User: The target is riboflavin synthase from Bacteroidota.

Target sequence: MFTGIVEEVAQVLEVRVSGSNKDLIIRAKMTPELGVDQSVAHNGVCLTVVELLGDAYRVTAVEETLQRSNLGALKTGDLVNVERCLRVGDRLDGHMVQGHVDTVVACTQLEERNGSWLFTFALPEQEKMLVEKGSICLNGISLTIAAIDPHGFTVAVIPYTHAHTTFSTLVVGENVNVEYDVVGKYVARMLGDRAVR

Starting binder: SDREDDRRLTVAELYQMLRDFYSKFFSLLSSSGLSRDRRERIRDRFWEALDALAEEADDNEVTKAELRQMAERLMRQIMEEARRQ

Modelled complex:
């Protein structure tokens, strides 16, 4: 379980292909605090630490994870958002994030407005899971949906979040991992076809 | 007024009410001192109850008062079970 509050931007040191799986070697400042079997979100994807390697650690992404997320496109030198799994007593500062990516969507527009950023993304197939002013997790970042229209959905990103996540380097055409807010599922189910954005 | 609690919820109002109850539940569960196995069972019962609420509401309108009553009953039941440990 995660909050969508990114702790740091880590770097991919190496990608090892093993059959249909990939191992990622990740360098992060948090590595000295990690243990084998610990869960860490990588762009919102929950992966288990299987090996500690000095200032880096290794995780394994299985074929399904690589196909459903943007992790399959990671290369040496790429940056990823990382967050450690919640511990007993931790605060839920963002929203409830499971670390199970539902789909990917492309960034279709970005606009800087006086130190804030508006990012627009293509609508996902299950767009009814999106709620205006509701939460969404994008590349492991808990964000509020500012607008939904037939052309896409838009989030407003404050300077702190922009500077401390991979959104600082995101460009039009790039895919981001999407995890729907679980609460949005229940809203859609409880209201049925009468739900409107 | 009394009628505000009986009016139909907008999507935004329903979302915020469920999010508030969900966040309160997980905050209480995280600080409960219960064993991991017990916390997981109580969390699973919470999800089962939300599934039941969604199924019951599927063919009906959910008012603010109905959702509040359902959520309060559910929270009371789960917290009473937690206290019996």
């Amino acid at each position: 379980m995660f909050t969508g509050i990114v702790e740091e931007v880590a770097q991919v040191l190496e990608v090892r292909v093993s059959g249909s799986n990939k191992d990622l070697i990740i360098r992060a400042k948090m590595t000295p605090e990690l243990g084998v079997d610990q869960s860490v979100a990588h762009n919102g994807v929950c992966l288990t630490v299987v090996e500690l390697l000095g200032d880096a650690y290794r995780v394994t992404a299985v074929e399904e994870t690589l196909q459903r997320s943007n992790l399959g496109a990671l290369k040496t030198g790429d940056l990823v958002n990382v967050e450690r799994c919640l511990r007993v007593g931790d605060r839920l500062d963002g929203h409830m994030v499971q670390g199970h990516v539902d789909t990917v969507v492309a960034c279709t527009q970005l606009e800087e407005r006086n130190g804030s950023w508006l990012f627009t993304f293509a609508l996902p197939e299950q767009e009814k899971m999106l709620v205006e002013k509701g939460s969404i997790c994008l590349n492991g970042i808990s964000l509020t949906i500012a607008a939904i229209d037939p052309h896409g959905f838009t989030v407003a990103v404050i300077p702190y979040t922009h500077a401390h996540t991979t959104f600082s380097t995101l460009v039009v055409g790039e895919n981001v991992n999407v995890e729907y807010d679980v609460v949005g599922k229940y809203v859609a189910r409880m209201l049925g076809d009468r739900a409107v954005r | 007024s009394d009628r505000e609690d009986d009016r139909r919820l907008t999507v935004a109002e329903l979302y915020q009410m469920l999010r508030d109850f969900y966040s309160k539940f997980f905050s209480l569960l995280s600080s409960s001192g219960l064993s991991r196995d017990r916390r997981e069972r109580i969390r699973d019962r919470f999800w089962e109850a939300l599934d039941a609420l969604a199924e019951e509401a599927d063919d009906n309108e959910v008012t603010k008062a109905e959702l509040r009553q359902m959520a309060e009953r559910l929270m009371r039941q789960i917290m009473e079970e937690a206290r019996r440990q």

All structures and outcomes here are computed predictions, with no experimental check.

In the first trial, what does Ala54Val do to the binder?

Model: It ranks about the same, so the starting design remains the template, the running best on which swaps are made. In binder helix 2, alanine lies against the target's Arg189 and Met190. The branched valine keeps Met190 and trades Arg189 for Tyr186, apparently an even exchange.

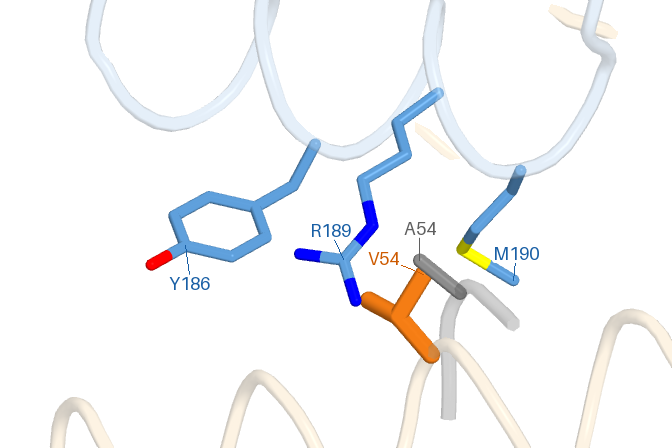
Ala54Val, with the old side chain gray, the new one orange, and target Tyr186, Arg189 and Met190 blue. These views use one predicted model apiece and draw its polar contacts as dashes; the description keeps to bonds found in a majority of the models.

User: What about Leu9Tyr + Ser30Gln + Asp58Ala?

Model: This ranks better and becomes the template. In helix 1, Ser30 only grazes target Gly89, whereas the longer glutamine hydrogen-bonds to the target backbone at Arg87 and Asp90. Tyr9, in a loop, finds target Leu191 where leucine had no lasting partner. Position 58 stays marginal. Either new contact could explain the gain.

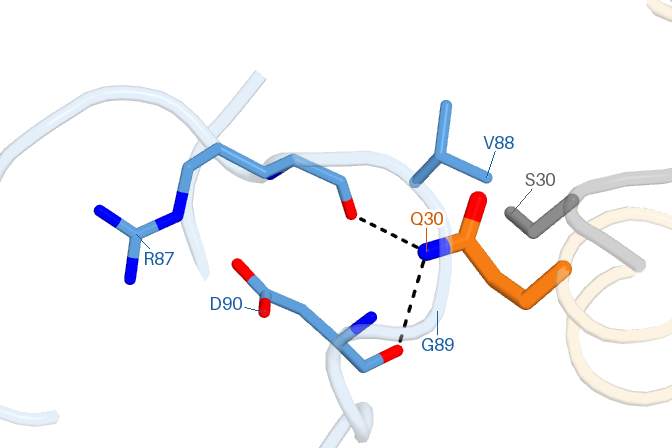
Ser30Gln beside target Arg87, Val88, Gly89 and Asp90.

User: And Thr10Asp + Arg43Ile + Leu50Met?

Model: The trio comes out ahead in the prediction and is carried forward. Met50 rests on target Tyr186 as leucine did, and binder Ala54 now meets that ring too. Asp10 only brushes target Arg197, and neither residue at 43 holds a contact. These small shifts don't clearly explain the gain.

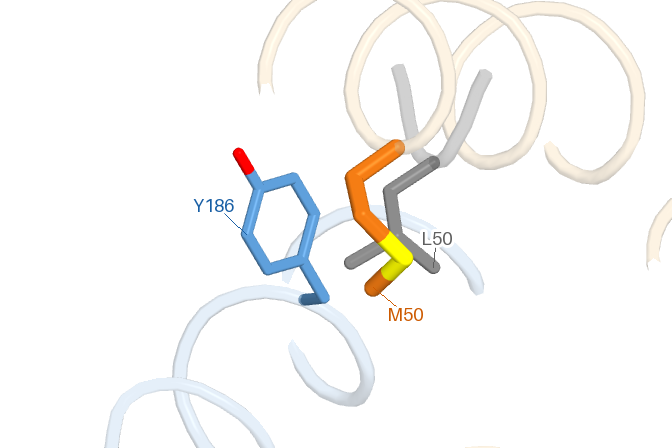
Leu50Met next to target Tyr186.

User: How does Gln30Glu + Arg36Gln fare?

Model: It ranks level with the template, which stays. Glu30 exchanges glutamine's hydrogen bonds for one to the backbone of target Arg91, and leans on Asp90 and Arg91. In helix 2, Gln36 picks up a contact with target Val88. The two effects may be small or may cancel.

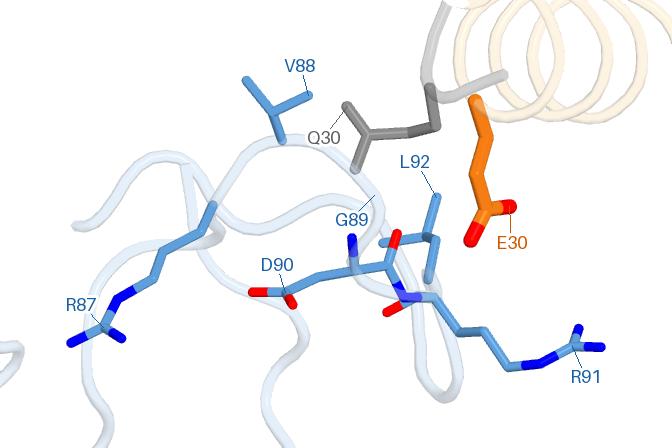
Gln30Glu alongside the target loop from Arg87 to Leu92.

User: What happens with Arg39Met + Val62Pro?

Model: The pair is predicted to be advantageous and enters the template. The contacts don't show why. Met39 touches target Val88 less than arginine did, and loop position 62 has no steady partner either way. Binder Arg36 and Leu18 gain target Val88 and Val183 respectively, but binder Gln30 loses hydrogen bonds.

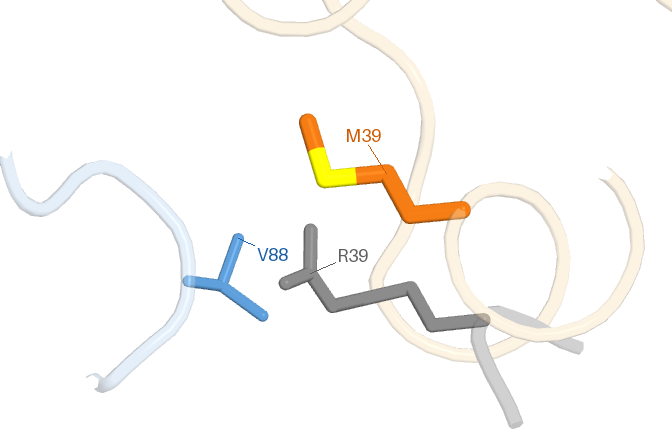
Arg39Met near target Val88.

User: What does Asp51Arg do?

Model: It is predicted to bind far more weakly and is dropped. From helix 2, Asp51 hydrogen-bonds to target Tyr186 and forms a salt bridge with target Arg189. Arginine loses both and only skims the tyrosine. Placing a positive charge near Arg189 probably adds repulsion.

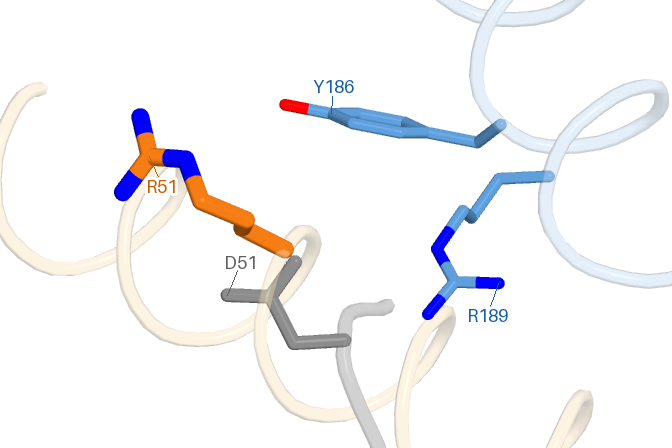
Asp51Arg with target Tyr186 and Arg189.

User: How about Arg8Val + Tyr9Pro + Gln30Arg?

Model: These are predicted to be tolerated, without gain, so the template stands. Val8 removes a positive charge near target Arg197, while Pro9 gives up target Leu191. Arg30 lies against target Gly89 instead of bonding to the Asp90 backbone, and binder Glu61 gains a salt bridge to target Arg194. Gains and losses plausibly balance.

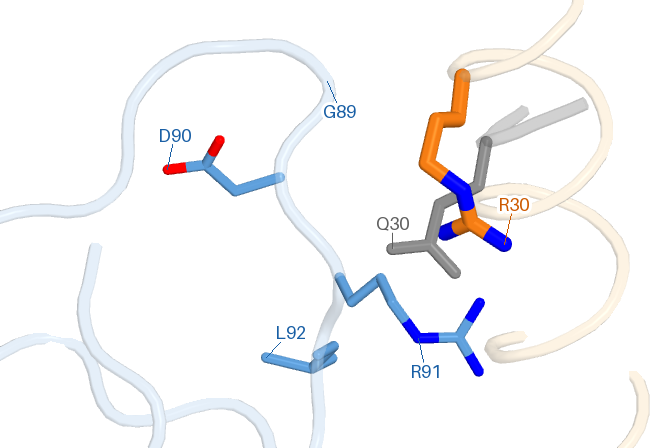
Gln30Arg by target Gly89, Asp90, Arg91 and Leu92.

User: And Arg8Trp + Leu14Glu + Arg19Lys?

Model: This ranks worse and is set aside. In helix 1, Leu14 covers the target's hydrophobic Val187, Met190 and Leu191, while glutamate retains only Leu191. A charge on that greasy patch is the likeliest cause, though it isn't tested alone. Lys19 preserves arginine's contacts, and Trp8 shifts from target Arg197 to Arg194 and Val196.

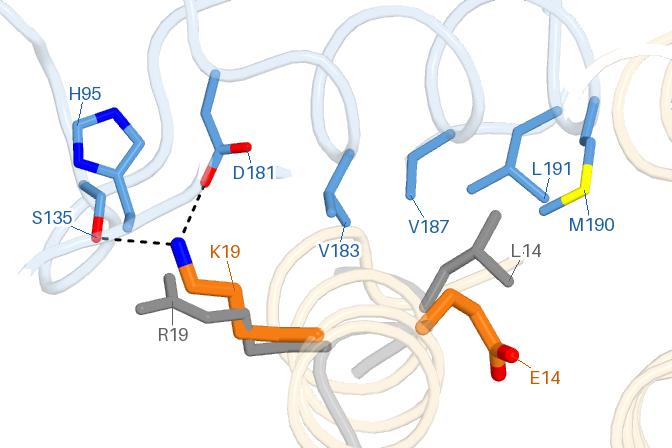
Arg19Lys and Leu14Glu with target Ser135, Asp181, Val187, Met190 and Leu191.

User: What comes of Arg19Tyr + Met50Phe + Glu61Trp?

Model: It comes out far behind in the prediction, leaving the template unchanged. Tyr19 still touches target Val183 but loses arginine's hydrogen bond to Ser135 and salt bridge to Asp181. Phe50 and Trp61 keep their target partners, Tyr186 and Arg194. The lost polar contacts may be responsible, though the added bulk could also matter.

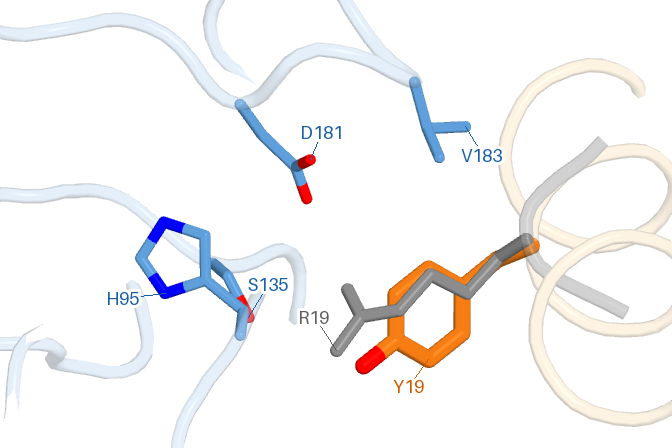
Arg19Tyr among target His95, Ser135, Asp181 and Val183.

User: What does Tyr22Phe give?

Model: A design expected to be a stronger binder, and the new template. Tyr22, in helix 1, contacts target Met96 and Val183. Without the hydroxyl, the ring also reaches Val182 and Tyr186, suggesting that this hydrophobic surface prefers a wholly nonpolar ring. The gain comes despite binder Arg19 losing its salt bridge.

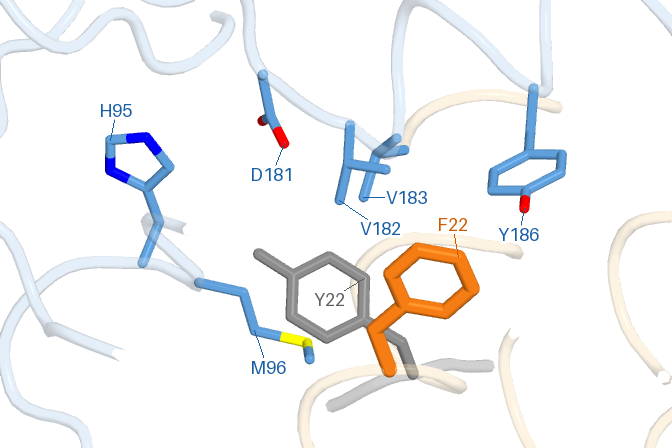
Tyr22Phe amid target Met96, Val182, Val183 and Tyr186.

User: How does Phe22His + Phe26Lys + Trp47Arg compare?

Model: It is predicted to be severely damaging and is discarded. His22 loses target Val182 and Tyr186. Lys26 bonds to the target backbone at Leu92 and Gly94 but leaves Met1 and Leu86. Trp47 spans target Met96, Val182 and Tyr186, whereas arginine hardly reaches Tyr186. The new hydrogen bonds seemingly cannot replace the nonpolar surface these rings bury together.

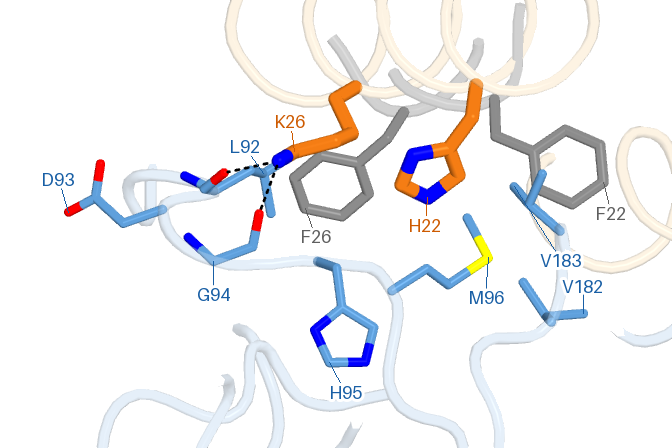
Phe26Lys and Phe22His with target Leu92, Gly94, Met96, Val182 and Val183.

User: And Tyr9Glu + Ala54Phe + Ala58Tyr?

Model: This is expected to be a weaker binder and isn't kept. Glu9 loses target Leu191 and Phe54 loses target Arg189, although Tyr58 engages target Arg194. Binder Tyr15 and Leu18 also slip off target Val187 and Tyr186 respectively, so the large rings on helix 2 may disturb how helix 1 sits.

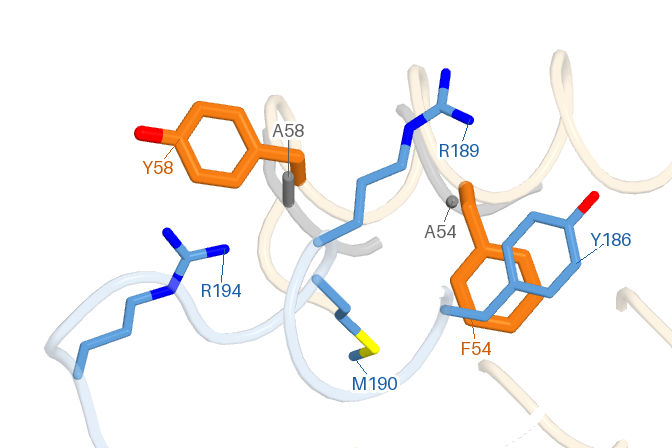
Ala54Phe and Ala58Tyr beside target Tyr186, Arg189, Met190 and Arg194.

User: What about Leu14Phe + Leu34Tyr?

Model: The ranking is essentially unchanged, and the template stays. Phe14 covers target Val187, Met190 and Leu191 just as leucine does, suggesting room for a larger hydrophobic side chain. Loop position 34 makes no lasting contact with either residue in place.

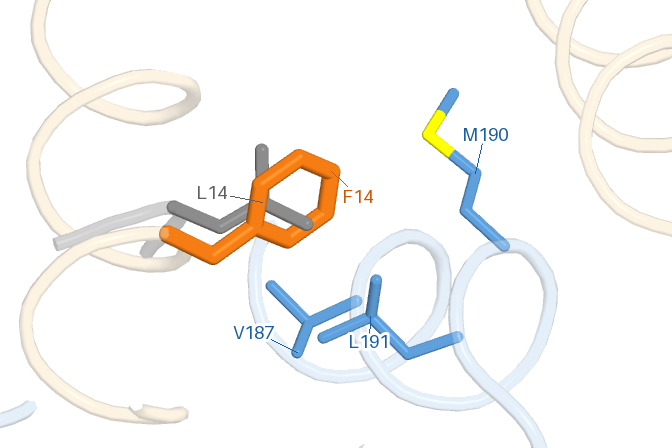
Leu14Phe against target Val187, Met190 and Leu191.

User: How does Arg19Lys + Arg36Ala + Leu53Met do?

Model: It comes out even in the prediction and isn't adopted. Lys19 keeps target Ser135 and Val183 and restores the Asp181 salt bridge, so either long, positive side chain seems to serve. Ala36 replaces an arginine that was scarcely in contact, and Met53 sits more loosely on target Met190 than leucine does.

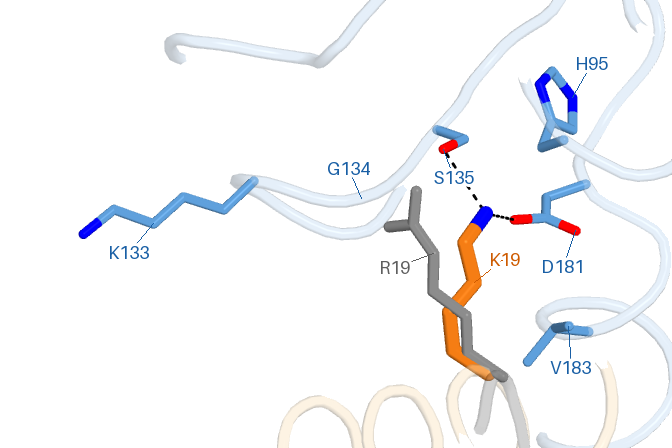
Arg19Lys near target Lys133, Ser135, Asp181 and Val183.

User: And Arg36Gln alone?

Model: It is predicted to bind more tightly and becomes the template. Arginine only brushes the target loop, whereas glutamine's amide hydrogen-bonds to the backbone of Leu86 and Val88, with the side chain resting on Val88. Binder Gln30 also gains a bond to target Gly89. The same swap brought no gain alongside Gln30Glu, perhaps because of that partner or the earlier template.

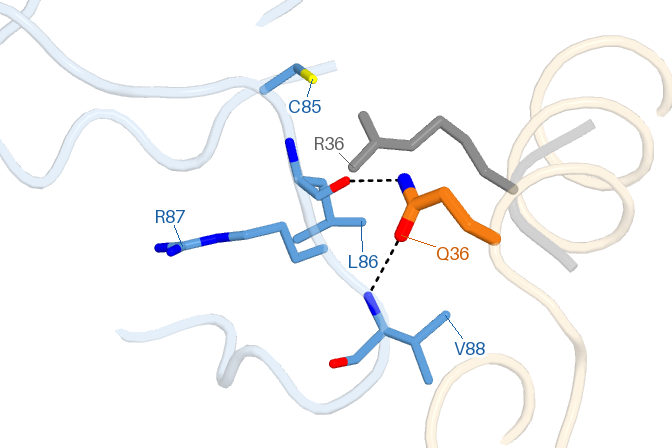
Arg36Gln with target Cys85, Leu86, Arg87 and Val88.

User: Which design is best overall?

Model: That one, which ranks far better than the start. It carries Leu9Tyr + Thr10Asp + Tyr22Phe + Ser30Gln + Arg36Gln + Arg39Met + Arg43Ile + Leu50Met + Asp58Ala + Val62Pro.

Final binder: SDREDDRRYDVAELYQMLRDFFSKFFSLLQSSGLSQDRMERIIDRFWEAMDALAEEAADNEPTKAELRQMAERLMRQIMEEARRQ

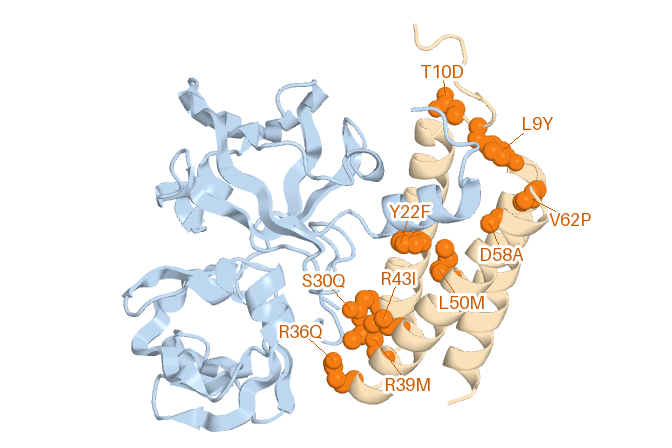
The final complex, with the target pale blue, the binder pale orange and the changed side chains as orange spheres.

User: What does this target want from a binder?

Model: The predictions favor hydrophobic cover for the target helix from Val182 to Leu191 and for nearby Met96, Leu86 and Leu92. On the binder, that means leucine or phenylalanine at 14, Leu18, and the aromatic Phe22, Phe26 and Trp47. Binder Tyr15, never swapped, also contacts that helix and bonds to target Ser135 and Asp181.

Around this core, they favor binder Asp51 facing target Tyr186 and Arg189, arginine or lysine at 19 facing target Ser135, and Gln36 bonding to the target loop's backbone. Binder Gln30 reaches the same loop, though that position appears more permissive.

They disfavor reversing the charge at 51 and, judging from combined swaps, charges in the hydrophobic core, tyrosine at 19, and bulky rings at 54 and 58.